Side-chain substitutions in a minibinder against a DUF4216 domain-containing protein

The target, from a Dendrobium catenatum DUF4216 domain-containing protein: MRKVKTWPIYIVNGFRFHTKSWSEGRKTENCGVCVSGNTHEEDECDYYDILNEVLDLEYTGEDENFVCLFNCQWYDTVQNRGTRVHPVYGLVDIKHSRRYGKFDPFVLASQAIQVYFSKYPSGRRDKQDWLAVIKIKARGIIDQ

The starting minibinder, 79 residues long: DPERALEEFFEQAREFRRDAKEAIKGKRKGGRGDRMEIFFLMHRLQVALLVILISAGVSSEEAQRIAQEAKERFRSLLQ

The binder's second helix lies across the target's strands and loops. At one end, binder M36, F39 and F40 meet an aromatic patch that includes target Y47, W74, Y100 and F103. Further along, binder V47, L50 and I54 cover a hydrophobic stretch formed by target F106, L69, V67 and Y59.

All structures and binding effects here are computational predictions, not experimental measurements. Each variant is made from the baseline, the best design so far, and its substitutions carry forward only if it ranks better.

1. M36W+H43S in the binder is predicted to weaken binding. In the baseline, M36 rests against target Y47, D76, T77 and Y100, while H43 touches target V107 and hydrogen-bonds to Q111. The variant cannot be placed reliably. Tryptophan may be too bulky or serine too short, but their effects cannot be separated.

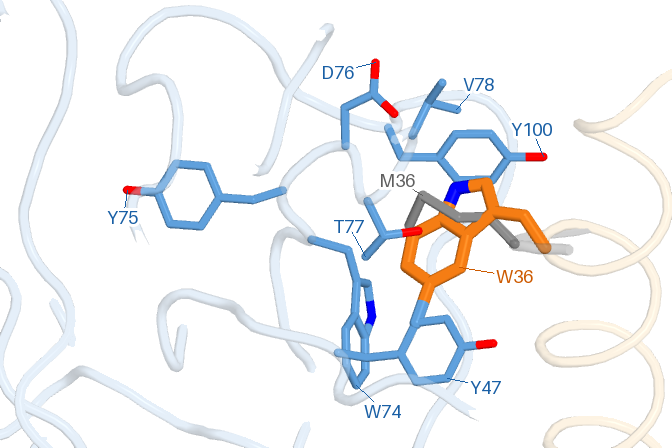
M36W, with the old side chain gray, the new one orange, and target residues including Y47, T77 and Y100 blue. These views use one predicted model apiece and draw its polar contacts as dashes; the text follows the consensus of the predictions, so the two can differ.

2. With R35Y+F39M, predicted affinity worsens. Binder R35 forms a salt bridge with target D43, and binder F39 sits among target V35, G37, Y47 and W74. The variant gives up both the charge and the ring at 39, and has no dependable pose. Either loss could be responsible.

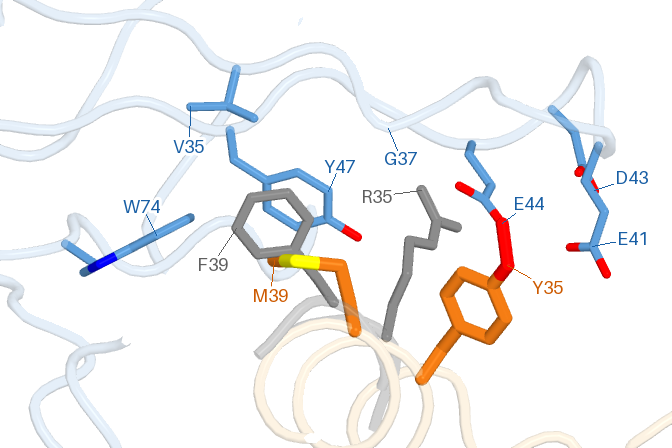
R35Y+F39M near target V35, D43, Y47 and W74.

3. For F39E, the computed change in binding is a decrease. This isolates binder position 39, and again no clear binding mode emerges. Glutamate would put a negative charge where the phenyl ring meets target V35, Y47 and W74, probably a poor match for these largely nonpolar neighbors.

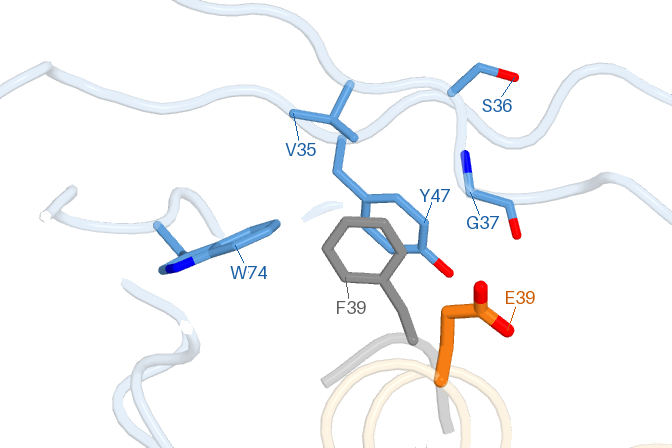
F39E beside target V35, G37, Y47 and W74.

4. Here is what E15K+Q64E is expected to do: keep affinity about unchanged. Binder E15, in the first helix, grazes target F103, and binder Q64, in the third, grazes target F66, L108 and S110. Neither replacement holds a contact. The pose shifts, bringing binder I54 against target N65 but losing, among other contacts, binder E37's salt bridge to target K102.

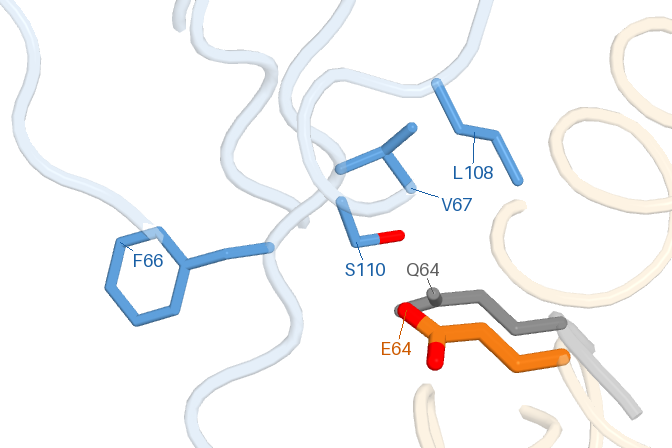
Q64E near target F66, V67, L108 and S110.

5. Set against the baseline, G57V is inferior in predicted binding. This binder loop glycine has no lasting contact with the target, yet valine leaves the pose uncertain. Contacts do not explain the result. Glycine may allow a backbone turn that a larger residue strains.

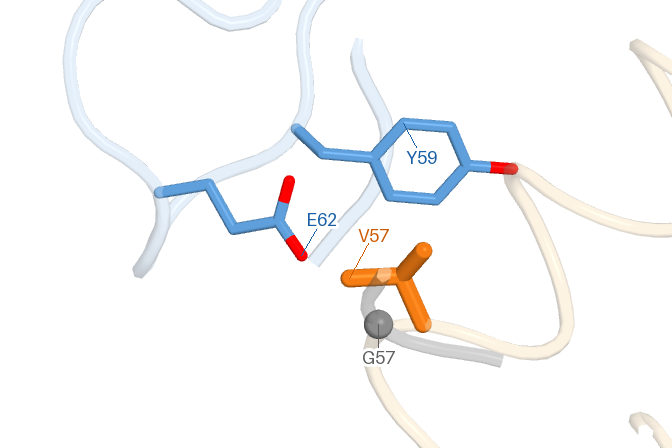
G57V near target Y59 and E62.

6. Q79H versus the baseline: roughly equivalent in modelled binding. The binder's last residue loses its hydrogen bond to target E41, and histidine finds no regular partner. Elsewhere, binder R32 and R75 reach target V78 and H40, while binder Q46 leaves target L108. The terminal hydrogen bond appears dispensable.

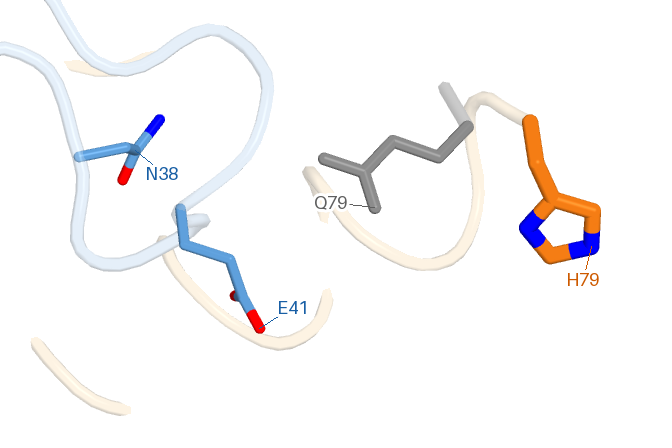
Q79H near target N38 and E41.

7. R35L+G57F is predicted to weaken binding. Leucine cannot keep binder R35's salt bridge to target D43, phenylalanine replaces the loop glycine, and no reliable pose results. Since G57V is unfavorable alone, losing the glycine could be enough to explain this.

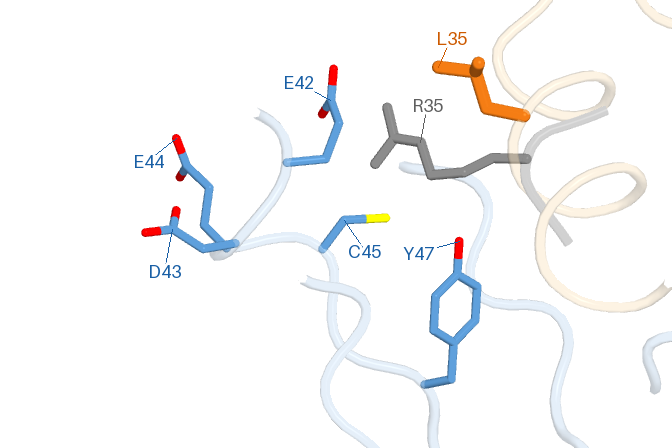
R35L beside target D43, C45 and Y47.

8. With I54Y, predicted affinity is roughly maintained. Late in the binder's second helix, tyrosine keeps isoleucine's contacts with target Y59 and V67 and adds N65 and F66. However, binder S60 loses its hydrogen bonds to that same N65 and F66, so gains and losses may cancel.

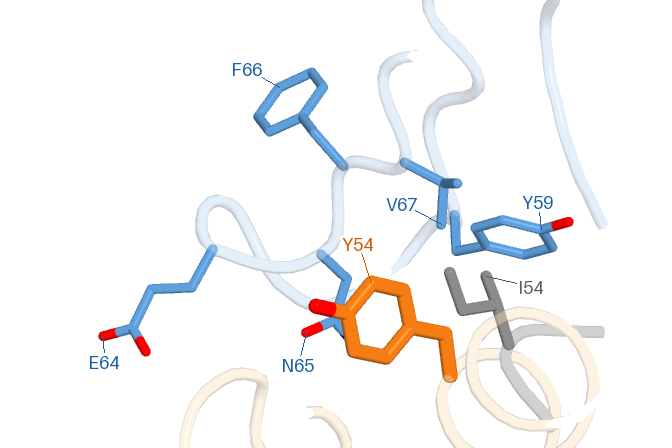
I54Y among target Y59, N65, F66 and V67.

9. For E8G+V58I, the computed change in binding is essentially none. Glycine removes a glancing contact between the binder's first helix and target F106. In the binder loop, isoleucine skims target N65 just as valine does. Neither side chain seems to contribute much.

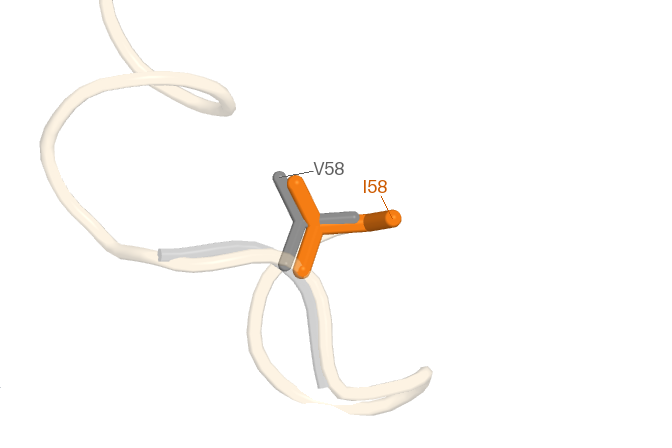
V58I, with no target residue close enough to be drawn.

10. D34N is expected to keep affinity about unchanged. The binder's loop aspartate only brushes target Y100, and the neutral asparagine makes no persistent contact. Binder E8 gains a salt bridge to target R2 while binder R44 leaves target F103. The charge at 34 appears unimportant.

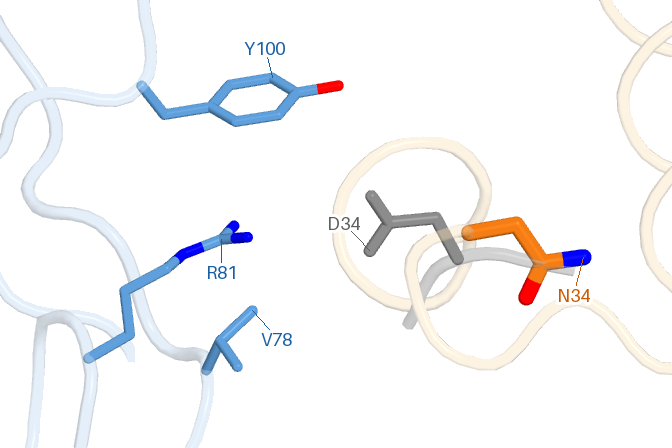
D34N near target V78, R81 and Y100.

11. Set against the baseline, F39S is inferior in modelled binding. Serine is too small to span target V35, G37, Y47 and W74 as the ring does, and the pose becomes unreliable. Since neutral serine and charged glutamate both lose ground, missing hydrophobic packing is the likely shared cause.

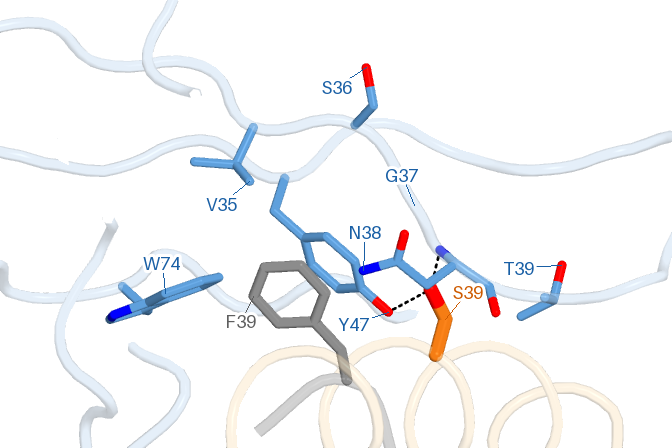
F39S beside target V35, G37, Y47 and W74.

12. D1K versus the baseline: about equivalent in predicted binding. The binder's first residue makes no sustained target contact with either charge, which probably explains why the reversal is tolerated. The baseline is still the starting design.

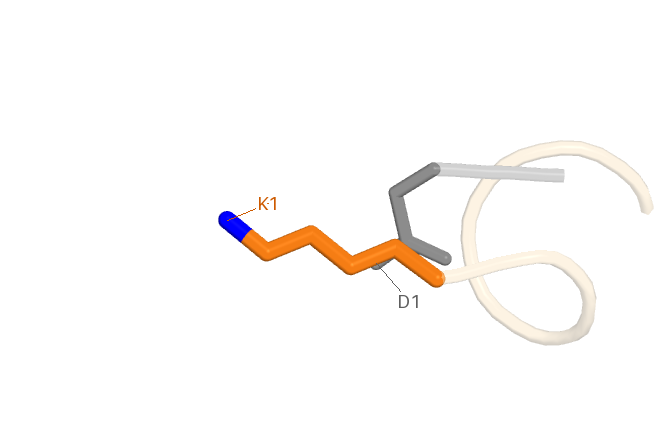
D1K, with the old binder laid onto the new pose and no target residue near enough to be drawn.

13. F40M+S59M is predicted to strengthen binding and becomes the baseline. Binder M40 keeps phenylalanine's partners, target W74, Y100, F103 and P105, and neighboring binder L41 now reaches F103. In the binder loop, S59 only grazes target N65, whereas M59 lies against both D63 and N65. A more flexible fit at 40, a longer reach at 59, or both could account for the gain.

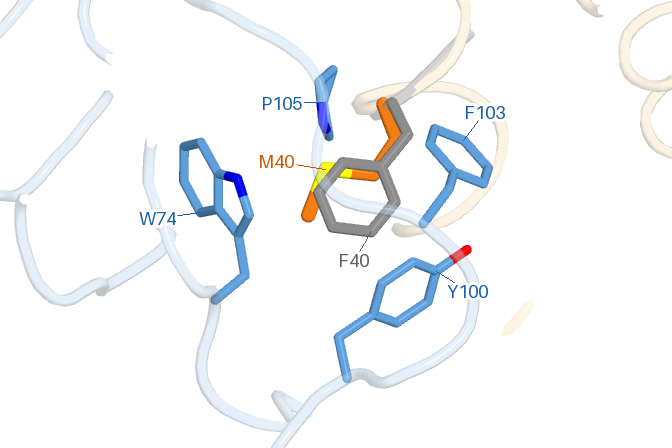
F40M among target W74, Y100, F103 and P105.

14. With M40I+S55N, predicted affinity worsens. Binder M40 occupies the pocket around target W74 and F103, while binder S55, at the end of the same helix, brushes target Y59. The variant has no trustworthy pose. Isoleucine branches close to the backbone and may fit less well than methionine or phenylalanine, although the asparagine could also be responsible.

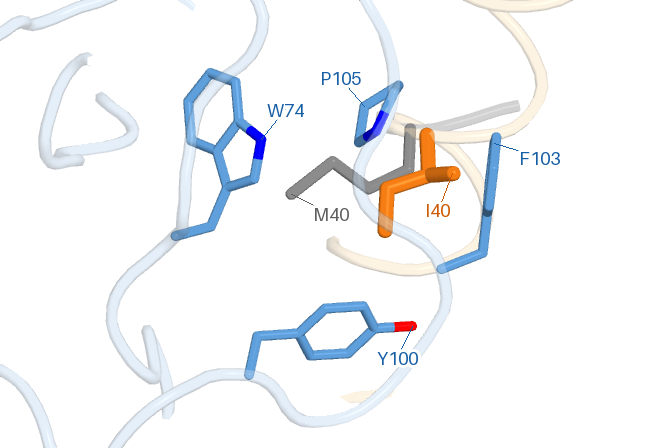
M40I among target W74, Y100, F103 and P105.

15. For M36Q, the computed change in binding is an increase, and the substitution carries forward. Glutamine keeps methionine's packing against target Y47, T77 and Y100, and adds hydrogen bonds to the backbone of Y75 and T77 and to the T77 side chain. Its amide probably satisfies polar groups that methionine only covers. Binder H43 also gains contact with target W74 and a hydrogen bond to the F106 backbone, though contacts with target V67, V107 and Q111 are lost along the helix.

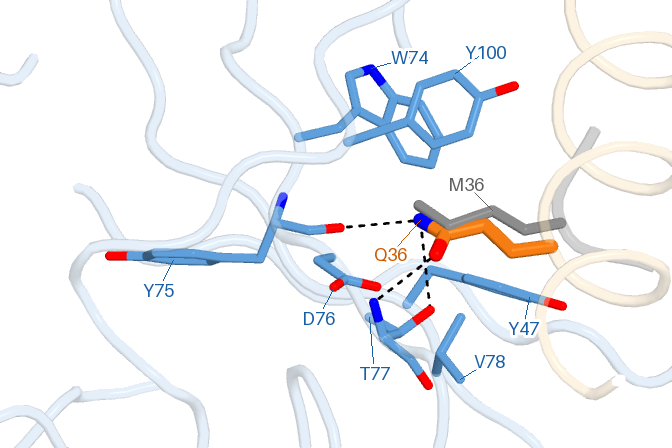
M36Q beside target Y47, Y75, T77 and Y100.

16. Here is what M40F+M59L is expected to do: lower affinity. It restores the original ring in the pocket at target W74 and replaces the loop methionine touching target N65 with a branched side chain. The pose becomes uncertain. This supports keeping the methionine pair without showing which one matters more.

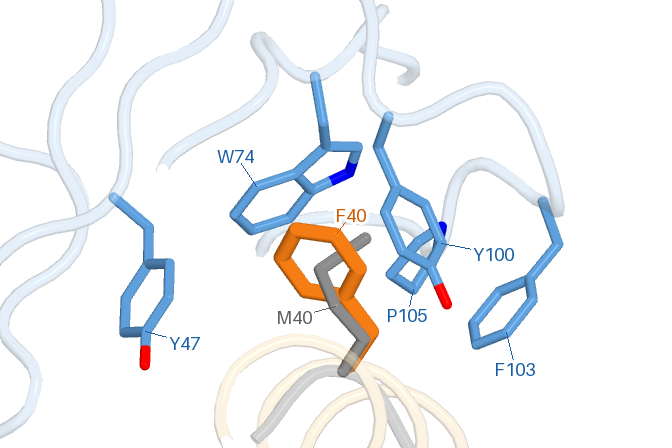
M40F among target W74, Y100, F103 and P105.

17. Set against the baseline, F39I+I54N is far inferior in predicted binding. The binder loses its ring against target Y47 and W74, and a polar amide replaces the isoleucine against target Y59 and V67. No dependable pose remains. Disturbing hydrophobic packing at both ends of the helix may explain the size of the drop.

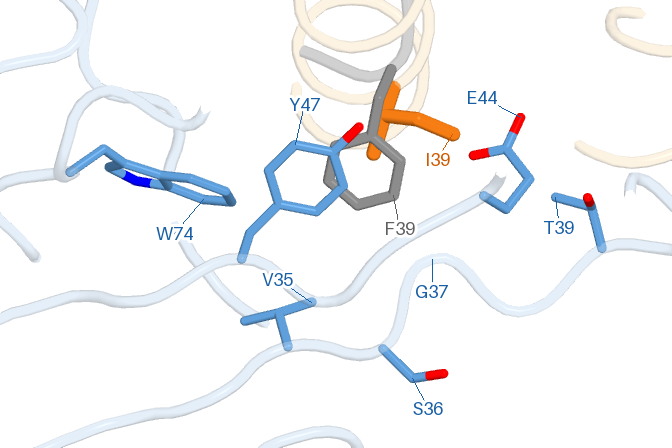
F39I beside target V35, G37, Y47 and W74.

18. R32L+R35L versus the baseline: about equivalent in modelled binding. The binder's loop residue R32 touches target V78 and Q79, contacts that leucine loses. Binder R35 by now only skims target D43, C45 and Y47, and L35 skims just Y47. Neither arginine seems necessary in this baseline, which stays in place.

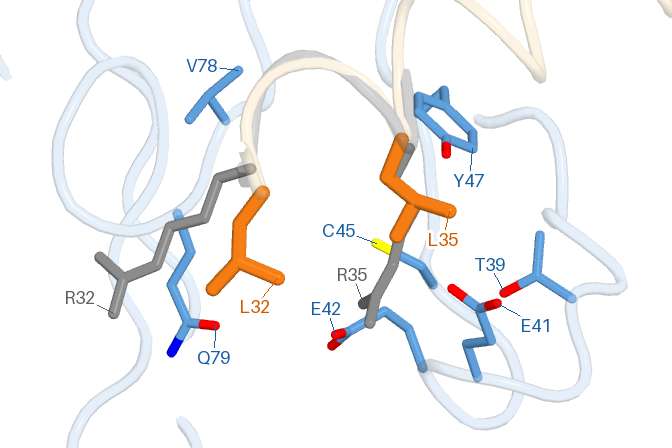
R32L+R35L near target C45, Y47, V78 and Q79.

19. R35P+R44Q is predicted to strengthen binding greatly, and both substitutions are kept. Binder P35 only brushes target Y47, and binder Q44 touches target F103 and P105 as arginine does, so local contacts do not explain the gain. Further away, the binder's first helix brings P2 onto target T6 and L55, and L6 onto target L57, while binder R32, M59 and S60 lose contacts. Proline may stabilize the start of the second helix, and shedding positive charge may help near target K102, but neither substitution is tested alone.

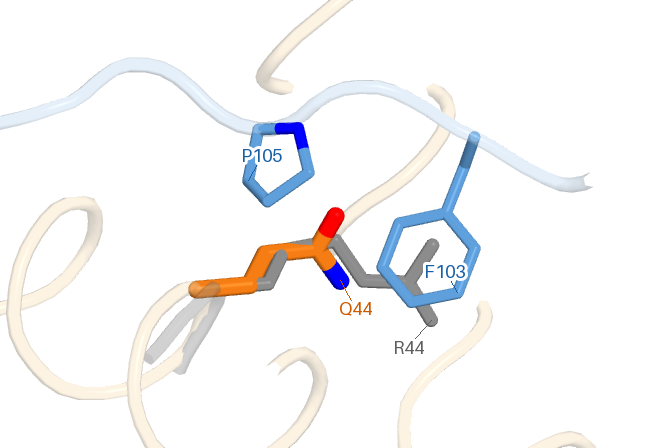
R44Q beside target F103 and P105.

The best design overall carries R35P+M36Q+F40M+R44Q+S59M and is predicted to bind far better than the start, with a confidently modelled interface.

Its sequence: DPERALEEFFEQAREFRRDAKEAIKGKRKGGRGDPQEIFMLMHQLQVALLVILISAGVMSEEAQRIAQEAKERFRSLLQ

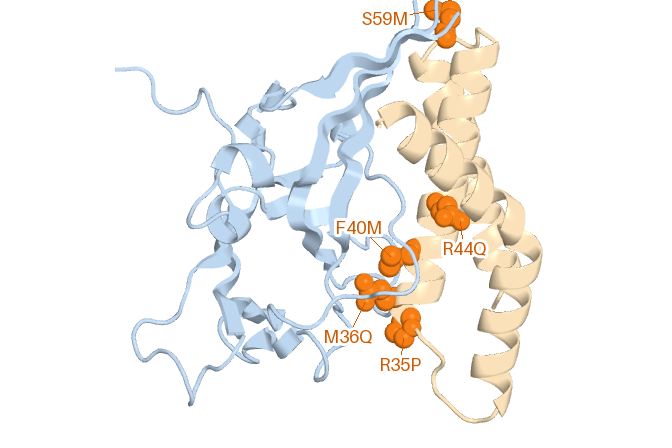
The whole final complex, with the target pale blue, the binder pale orange and the side chains that differ from the start as orange spheres.

Against this target, the predictions favor a helix that packs into the aromatic patch and hydrogen-bonds to the loops beside it. The clearest preferences are phenylalanine at binder position 39, against target V35, Y47 and W74, and glutamine at 36, bonding to target Y75 and T77. Binder M40 offers a flexible hydrophobic chain to target W74, Y100, F103 and P105, binder H43 bonds to the target's F106 backbone, and binder E37 pairs with target K102. Methionines at 40 and 59 are supported only as a pair, as are proline at 35 and glutamine at 44.

Beyond that core, the predictions favor broad nonpolar coverage. Binder V47, L50, V51 and I54 cover target L108, L69, Y59 and V67, with tyrosine tolerated at 54, while binder P2, A5, L6 and F9 cover the area around target L55, L57 and F106. They disfavor small or charged residues at binder position 39 and replacement of the loop glycine at 57. Isoleucine at 40, tryptophan at 36, serine at 43 and asparagine at 54 also warrant caution, though each appears only alongside a second substitution. The changes tried at the binder's two terminal residues bring no predicted benefit.